# Designing a nanobody against a Caballeronia sordidicola sensor protein

The target is the two-component hybrid sensor and regulator from Caballeronia sordidicola.

Target sequence: MRVLIVDDYKDGAEALAAYLSFKAMECRIALGGRQAIELATAWQPDVIIMDISMPGIDGFEATLALRRDLRAGNTVIIAFTALDEADVLGHLSHPTFDGYCQKGQPPDVLVALIWFFVRAG

Starting nanobody, numbered sequentially along the chain: QVQLQESGGGSVQAGGSLRLSCVASGSITSLNIMDWYRQAPGKQRELVAGIIGDVILKYGDFVKGRFTISRDNAKNTVYLQMDSLKPEDTAVYYCAAKVRERIRLIDTYWGHGTQVTVSS

Structure prediction before any mutation:
């Protein structure tokens, strides 16, 4: 299972990567939306954990770009953000996130959502 | 295919308790998301709680610790324990199962609903 973590907060991204790696997931980190697009195309993760509130290219813009990309357009993308679910899913451009997980919940919630979206079916 | 059957609804006075059950049958696994929703007359259907396996995903903001979702995976049954009921909780309660049919295609299966009525 290859997981791309997208978050401009390096320490938080590294802590999440360590947790997911303990759960036997292979993790890479992108520190912003531009790097997320580059790594998603080159590495082709099974799932992207996408922060929304990032400087420059935000998570909405990055997701829109990925959905138009020939190689990365069908990658599972889970929004992982402090923003409320209504604000994320109700966004006017509403990029096609597959799932949503609010930051601050127990990390087992995110792990369960990853397995649901990647393995189920 | 997934089929869902709710039970446990009824009438109760404010401050009372009810326990809803939802039995799932068909092609379902512990990896499927199981939710409780509710819909009062003239209002939109709203999420009450969701669970996958033994992991609780979310409670609606209005729950405020009064309801507890749980799951018995061996029986394919999800429960909603509702305590400290208020008249505002009066609604039809629906069980839902979210199933990934294929990559990026999620189908939602709904039960028929069970009425909960909370009187003053």
């Amino acid at each position: 299972m290859r997981v791309l973590i997208v978050d401009d907060y390096k320490d938080g991204a590294e802590a999440l990567a360590a947790y997911l790696s303990f759960k036997a997931m292979e993790c890479r980190i992108a520190l912003g939306g531009r790097q997320a697009i580059e790594l998603a195309t080159a590495w082709q993760p099974d799932v992207i954990i996408m922060d929304i509130s990032m400087p420059g290219i935000d998570g909405f813009e990055a997701t829109l770009a990925l959905r138009r990309d020939l190689r990365a357009g069908n990658t599972v993308i889970i929004a992982f953000t402090a923003l409320d679910e209504a604000d994320v899913l109700g966004h006017l451009s509403h990029p096609t996130f597959d799932g949503y997980c609010q930051k601050g919940q127990p990390p087992d919630v995110l792990v369960a959502l990853i397995w649901f979206f990647v393995r189920a079916g | 295919q997934v089929q869902l059957q709710e039970s446990g609804g009824g009438s109760v006075q404010a401050g009372g308790s009810l326990r809803l059950s939802c039995v799932a049958s068909g092609s379902i696994t512990s990896l499927n998301i199981m939710d409780w929703y509710r819909q009062a007359p003239g209002k939109q259907r709203e999420l009450v709680a969701g669970i996958i396996g033994d992991v609780i995903l979310k409670y609606g903001d209005f729950v405020k610790g009064r309801f507890t979702i749980s799951r018995d995976n061996a029986k394919n049954t999800v429960y909603l324990q509702m305590d400290s009921l208020k008249p505002e909780d009066t609604a039809v309660y629906y069980c839902a199962a979210k199933v990934r049919e294929r990559i990026r295609l999620i189908d939602t299966y709904w039960g028929h609903g069970t009425q909960v009525t909370v009187s003053s």

All structures and binding effects here are predictions from computer-built models, not measurements.

Variant 1. The mutation p.Lys58Asn replaces a lysine in the nanobody's CDR2 that forms a salt bridge with target Glu85. With this change, the binder is predicted to hold the target far less firmly, so Lys58 stays. The model finds no reliable placement for the variant. Asparagine is shorter and uncharged, and losing the ion pair probably contributes.

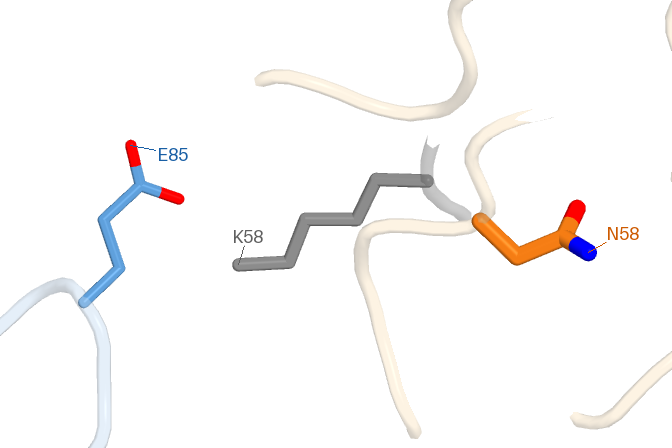
The p.Lys58Asn mutation near target Glu85, overlaid on the earlier pose, with the old side chain gray, the new one orange and target residues blue. Dashes in these pictures mark polar contacts in a single prediction; the text counts only contacts that most of the models share.

Variant 2. In CDR1, p.Leu31Ile changes a leucine that only grazes target Phe116. This variant is expected to lose much of its affinity and is dropped. No convincing bound arrangement emerges. Isoleucine branches closer to the backbone and may disturb the loop, though leucine's faint contact does not explain so large an effect.

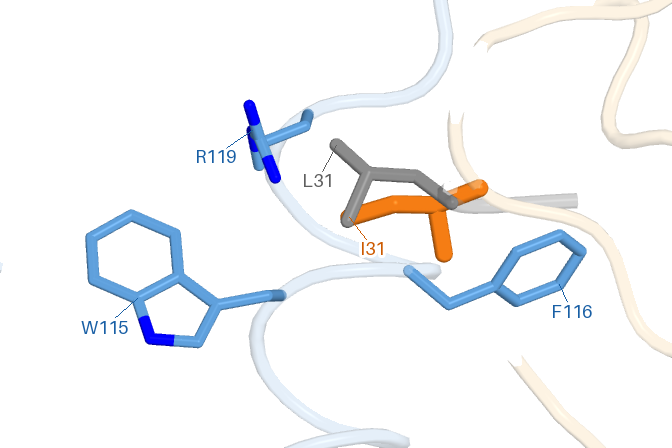
The p.Leu31Ile mutation with target Trp115, Phe116 and Arg119.

Variant 3. At the same position, p.Leu31Met exchanges the leucine brushing target Phe116 for an unbranched side chain. The variant is a stronger predicted binder and becomes the best design so far. Met31 now rests against target Arg119, as does the binder's Arg100. Methionine's length and flexibility probably let it reach surface that the branched residues fit less easily.

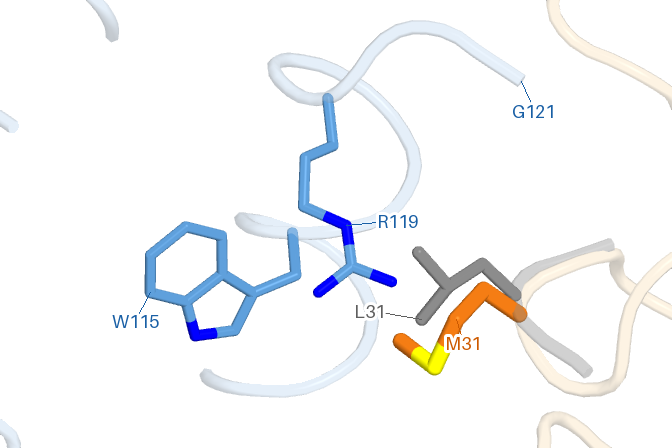
The p.Leu31Met mutation with target Trp115, Arg119 and Gly121.

Variant 4. In CDR2, p.Ile52Phe enlarges a residue lying against Ala112 and Phe116 on a target helix. Owing to this mutation, the modelled complex strengthens, and Phe52 is carried forward with Met31. The ring keeps both contacts and adds target Trp115. A broad aromatic side chain likely covers this hydrophobic patch more completely, shielding more of it from water.

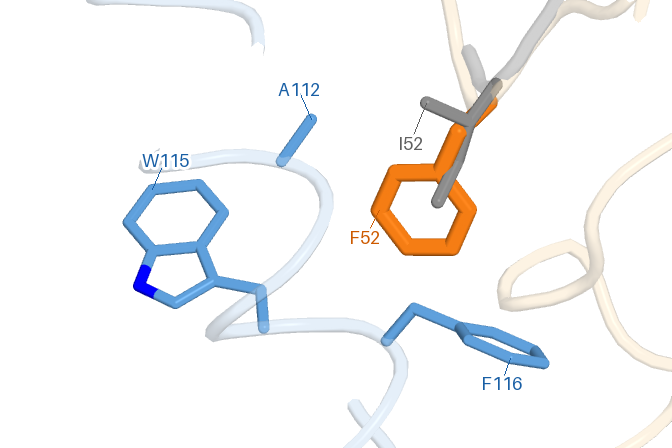
The p.Ile52Phe mutation with target Ala112, Trp115 and Phe116.

Variant 5. In CDR3, p.Arg100Gln replaces an arginine that leans on target Phe116 and Phe117 and hydrogen bonds to their backbone. With glutamine, the binder's predicted hold is much looser, so Arg100 stays. The variant cannot be placed with confidence. Glutamine can donate hydrogen bonds too, but it may lack the reach and positive charge that suit backbone carbonyls near the end of a helix.

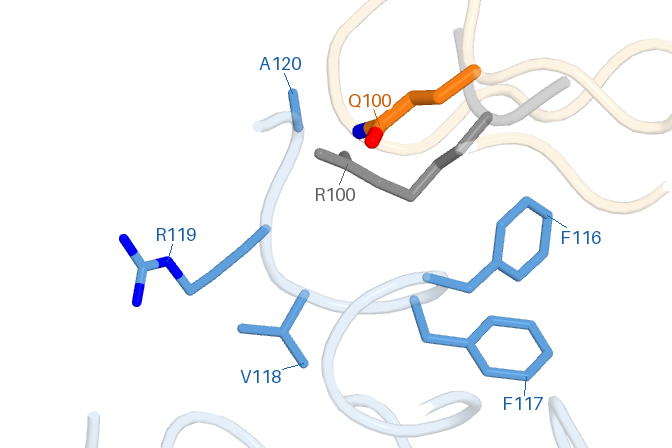
The p.Arg100Gln mutation overlaid on the earlier pose, with target residues Phe116 through Ala120.

Variant 6. The mutation p.Arg104Asn shortens a CDR3 arginine that forms a salt bridge with target Asp98 and hydrogen bonds to target Asn74 and the Gly73 backbone. It also lies against the like-charged target Arg67. The variant is expected to lose a great deal of affinity and is set aside. Asn104 makes no lasting contact, and binder Arg100 loses its bond to the backbone of target Phe116. Arginine's polar network apparently outweighs any repulsion from its positive neighbour.

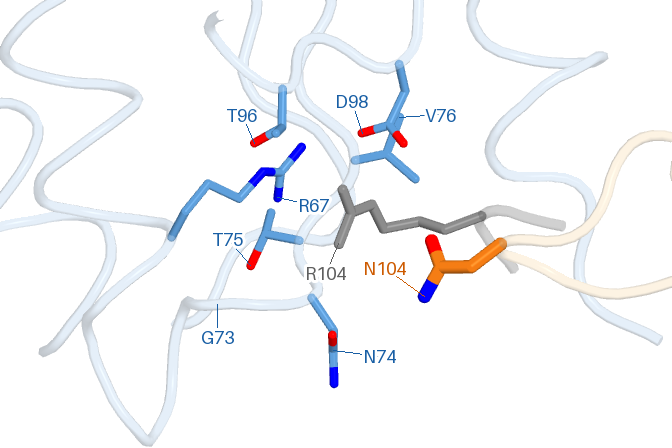
The p.Arg104Asn mutation with nearby target residues, including Arg67, Gly73, Asn74 and Asp98.

Variant 7. The mutation p.Met31Leu restores the original CDR1 residue. In the best design so far, which now has Phe52, Met31 sits against target Ala120 and Gly121. As a variant of that design, p.Met31Leu is a weaker predicted binder, so methionine remains. Leucine keeps only the Gly121 contact, which again suggests that flexible reach helps here.

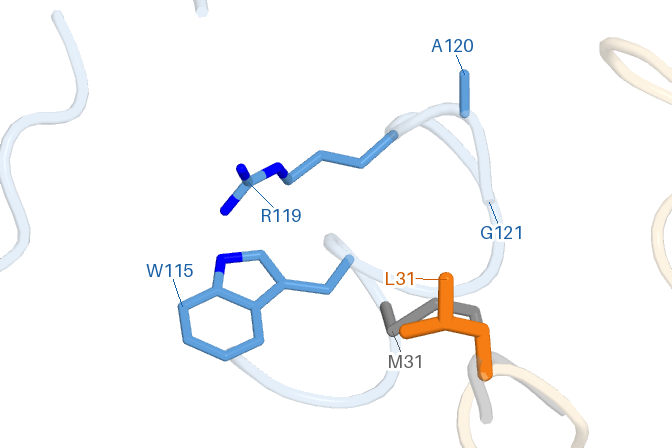
The p.Met31Leu mutation with target Trp115, Arg119, Ala120 and Gly121.

Variant 8. In CDR3, p.Ile103Met changes a residue in light contact with target Asn74, Val76, Phe117 and Val118. Owing to this swap, the modelled complex weakens sharply, and Ile103 is retained. Methionine merely skims target Asn74, while binder Arg104 loses its hydrogen bonds to that residue and to the target's Gly73 backbone. The stiffer, branched isoleucine may help hold its neighbour in position.

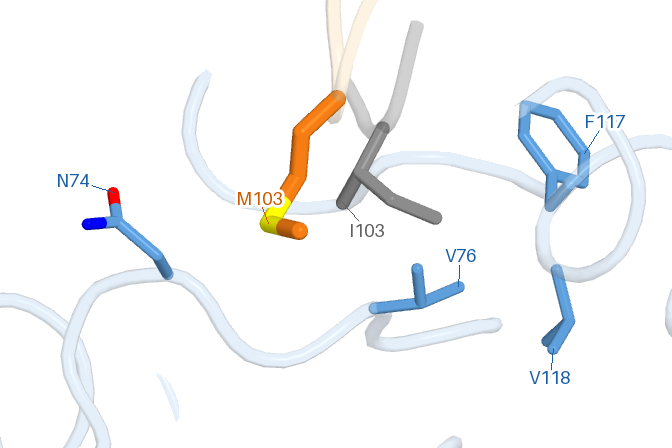
The p.Ile103Met mutation with target Asn74, Val76, Phe117 and Val118.

Variant 9. Back in CDR2, p.Lys58Ala trims the lysine paired with target Glu85 to a methyl group. With alanine, the binder is predicted to grip less firmly, and the mutation is not kept. Ala58 has no consistent contact with the target. Both neutral replacements at this position fare worse than lysine, pointing to the value of the salt bridge.

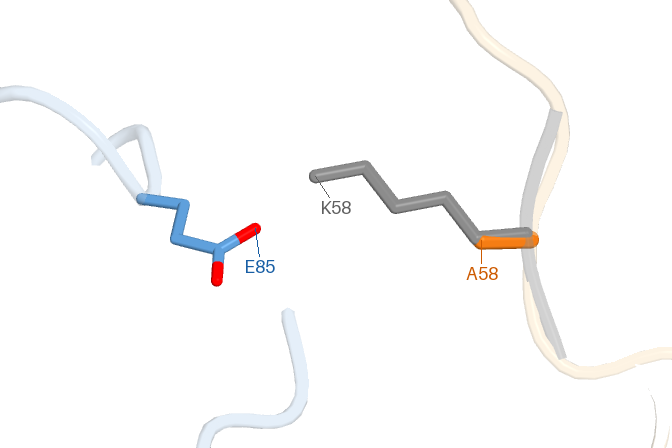
The p.Lys58Ala mutation with target Glu85.

Variant 10. The mutation p.Arg100Trp puts a large aromatic group in place of the CDR3 arginine that contacts target Phe116 and Phe117 and bonds to their backbone. This variant is expected to suffer a steep drop in affinity and is discarded. Modelling yields no dependable pose. Tryptophan might seem suited to two phenylalanines, but its rigid ring probably cannot reproduce arginine's hydrogen bonding.

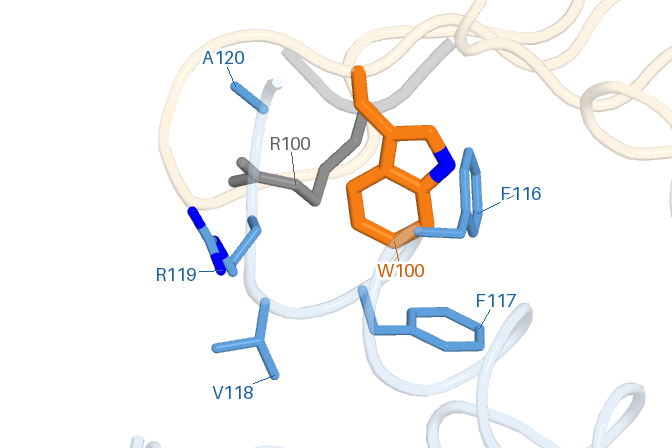
The p.Arg100Trp mutation overlaid on the earlier pose, with target residues Phe116 through Ala120.

Variant 11. Here p.Val55Ile, p.Leu57Pro and p.Lys58Ala in CDR2 come with p.Arg100His in CDR3. On the target, the valine touches Asp108, Val109 and Ala112, the leucine meets Leu113, the lysine pairs with Glu85, and the arginine engages Phe116 and Phe117. The combination is a far weaker predicted binder, and none of it is kept. Its position on the target is uncertain. Proline may distort the backbone and two charged contacts are at stake, but the loss cannot be apportioned, although p.Lys58Ala is unfavorable even alone.

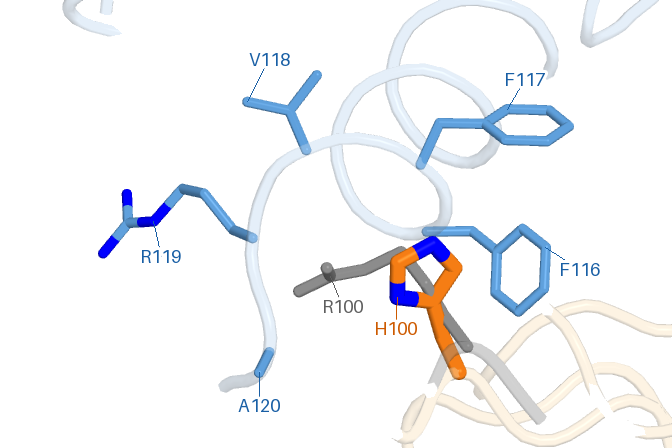
The p.Arg100His mutation overlaid on the earlier pose, with target residues Phe116 through Ala120.

Variant 12. This variant combines p.Thr29Ser in CDR1, p.Gly53Glu in CDR2, and p.Lys98Arg and p.Glu101Arg in CDR3. Binder Lys98 grazes target Phe116, and the other three have no stable target contact. Owing to these mutations, the modelled complex strengthens, and all four join the best design so far. Glu53 forms a salt bridge with target Arg119, while binder Arg98 still only grazes target Phe116, and Ser29 and Arg101 remain unengaged. Elsewhere in the binder, Arg100 gains a hydrogen bond to the backbone of target Arg119, Arg104 picks up target Val76, and Val55 loses target Val109. The new ion pair is a plausible reason for the gain, but no variant isolates it.

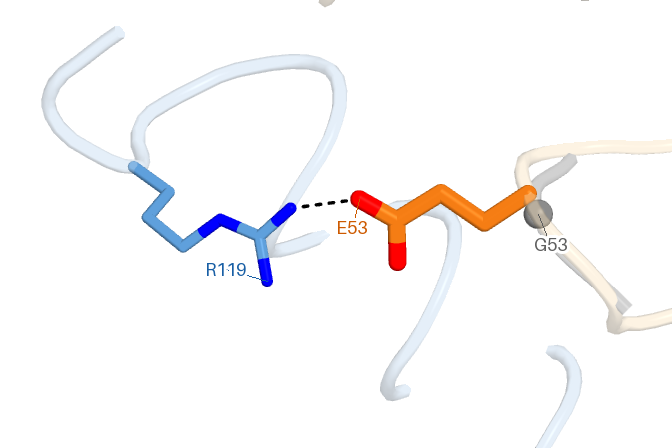
The p.Gly53Glu mutation with target Arg119.

Variant 13. In CDR2, p.Leu57Val shortens the leucine resting on target Leu113. With valine, the binder is predicted to hold on much less firmly, so Leu57 stays. Val57 still touches target Leu113 and adds Val109, and binder Met31 gains contact with target Arg119. These contacts do not explain the loss, a reminder that touching more residues need not mean fitting better.

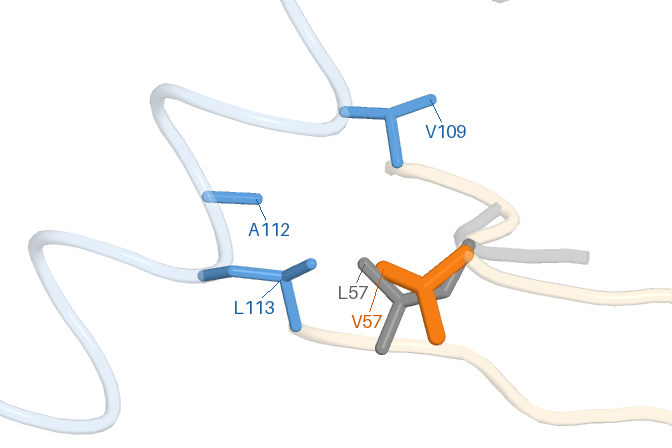
The p.Leu57Val mutation with target Val109, Ala112 and Leu113.

Variant 14. Here p.Met31Ile and p.Asn32His in CDR1 accompany p.Glu53Gln and p.Leu57Tyr in CDR2. On the target, the methionine touches Gly121, the asparagine brushes Phe116, the glutamate pairs with Arg119, and the leucine meets Leu113. The variant is expected to lose much of its affinity and is not carried forward. No trustworthy pose is found. Branching at position 31, already unfavorable in variant 2, could contribute, as could the lost charge at 53 or the added bulk at 32 and 57.

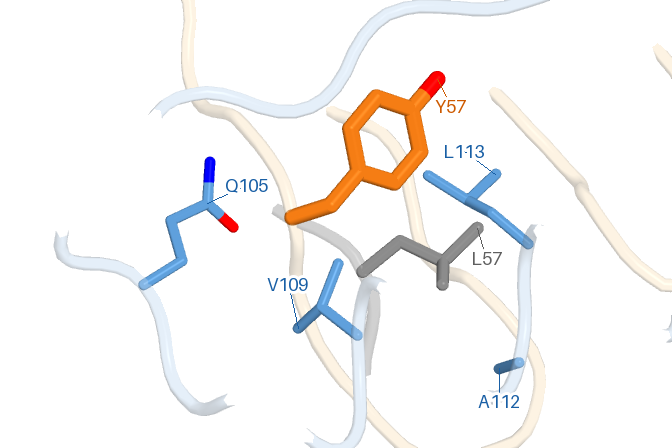
The p.Leu57Tyr mutation with target Gln105, Val109, Ala112 and Leu113.

Variant 15. The mutation p.Phe52Glu puts a carboxylate in place of the CDR2 ring that covers target Ala112, Trp115 and Phe116. Owing to this change, the predicted complex weakens greatly, and Phe52 is retained. The model cannot settle on a binding mode. Burying a charge against this nonpolar patch is probably costly, whereas both isoleucine and phenylalanine offer it a hydrophobic surface.

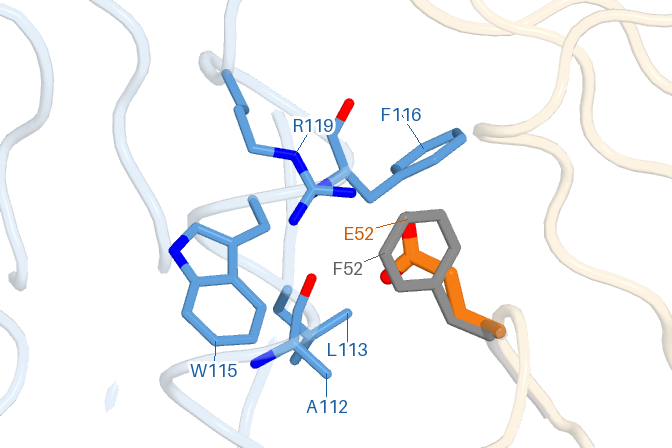
The p.Phe52Glu mutation overlaid on the earlier pose, with target Ala112, Leu113, Trp115, Phe116 and Arg119.

The best design overall is variant 12, which carries p.Thr29Ser, p.Leu31Met, p.Ile52Phe, p.Gly53Glu, p.Lys98Arg and p.Glu101Arg. It is predicted to bind far better than the starting nanobody, and its interface is modelled with confidence.

Final sequence: QVQLQESGGGSVQAGGSLRLSCVASGSISSMNIMDWYRQAPGKQRELVAGIFEDVILKYGDFVKGRFTISRDNAKNTVYLQMDSLKPEDTAVYYCAARVRRRIRLIDTYWGHGTQVTVSS

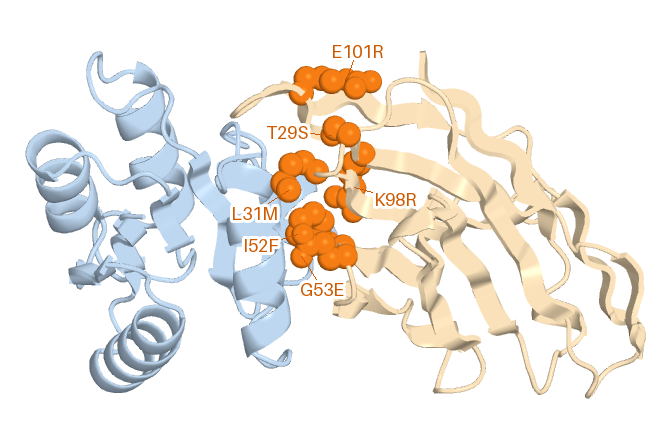
The whole final complex, with the target pale blue, the binder pale orange and side chains that differ from the start as orange spheres.

The predictions favor a binder that covers the target helix around Ala112, Leu113, Trp115, Phe116 and Phe117 with hydrophobic side chains. On the nanobody, that means an aromatic ring at 52 and leucine at 57, supported by Ile33, Val55 and Ile106, whose individual contributions are untested. Flexible methionine is preferred at 31, beside the end of the target chain, and branched isoleucine at 103, against target Val118.

Around that core, the models favor charged side chains with specific partners. Binder Arg100 bonds to the target backbone at the end of the helix, Arg104 engages target Asn74 and Asp98, and Lys58 pairs with target Glu85. Binder Glu53 opposite target Arg119 may also help. The predictions argue against replacing either of those arginines, neutralizing position 58, putting an acid at 52, or assuming that similar hydrophobic residues are interchangeable at 31, 57 and 103.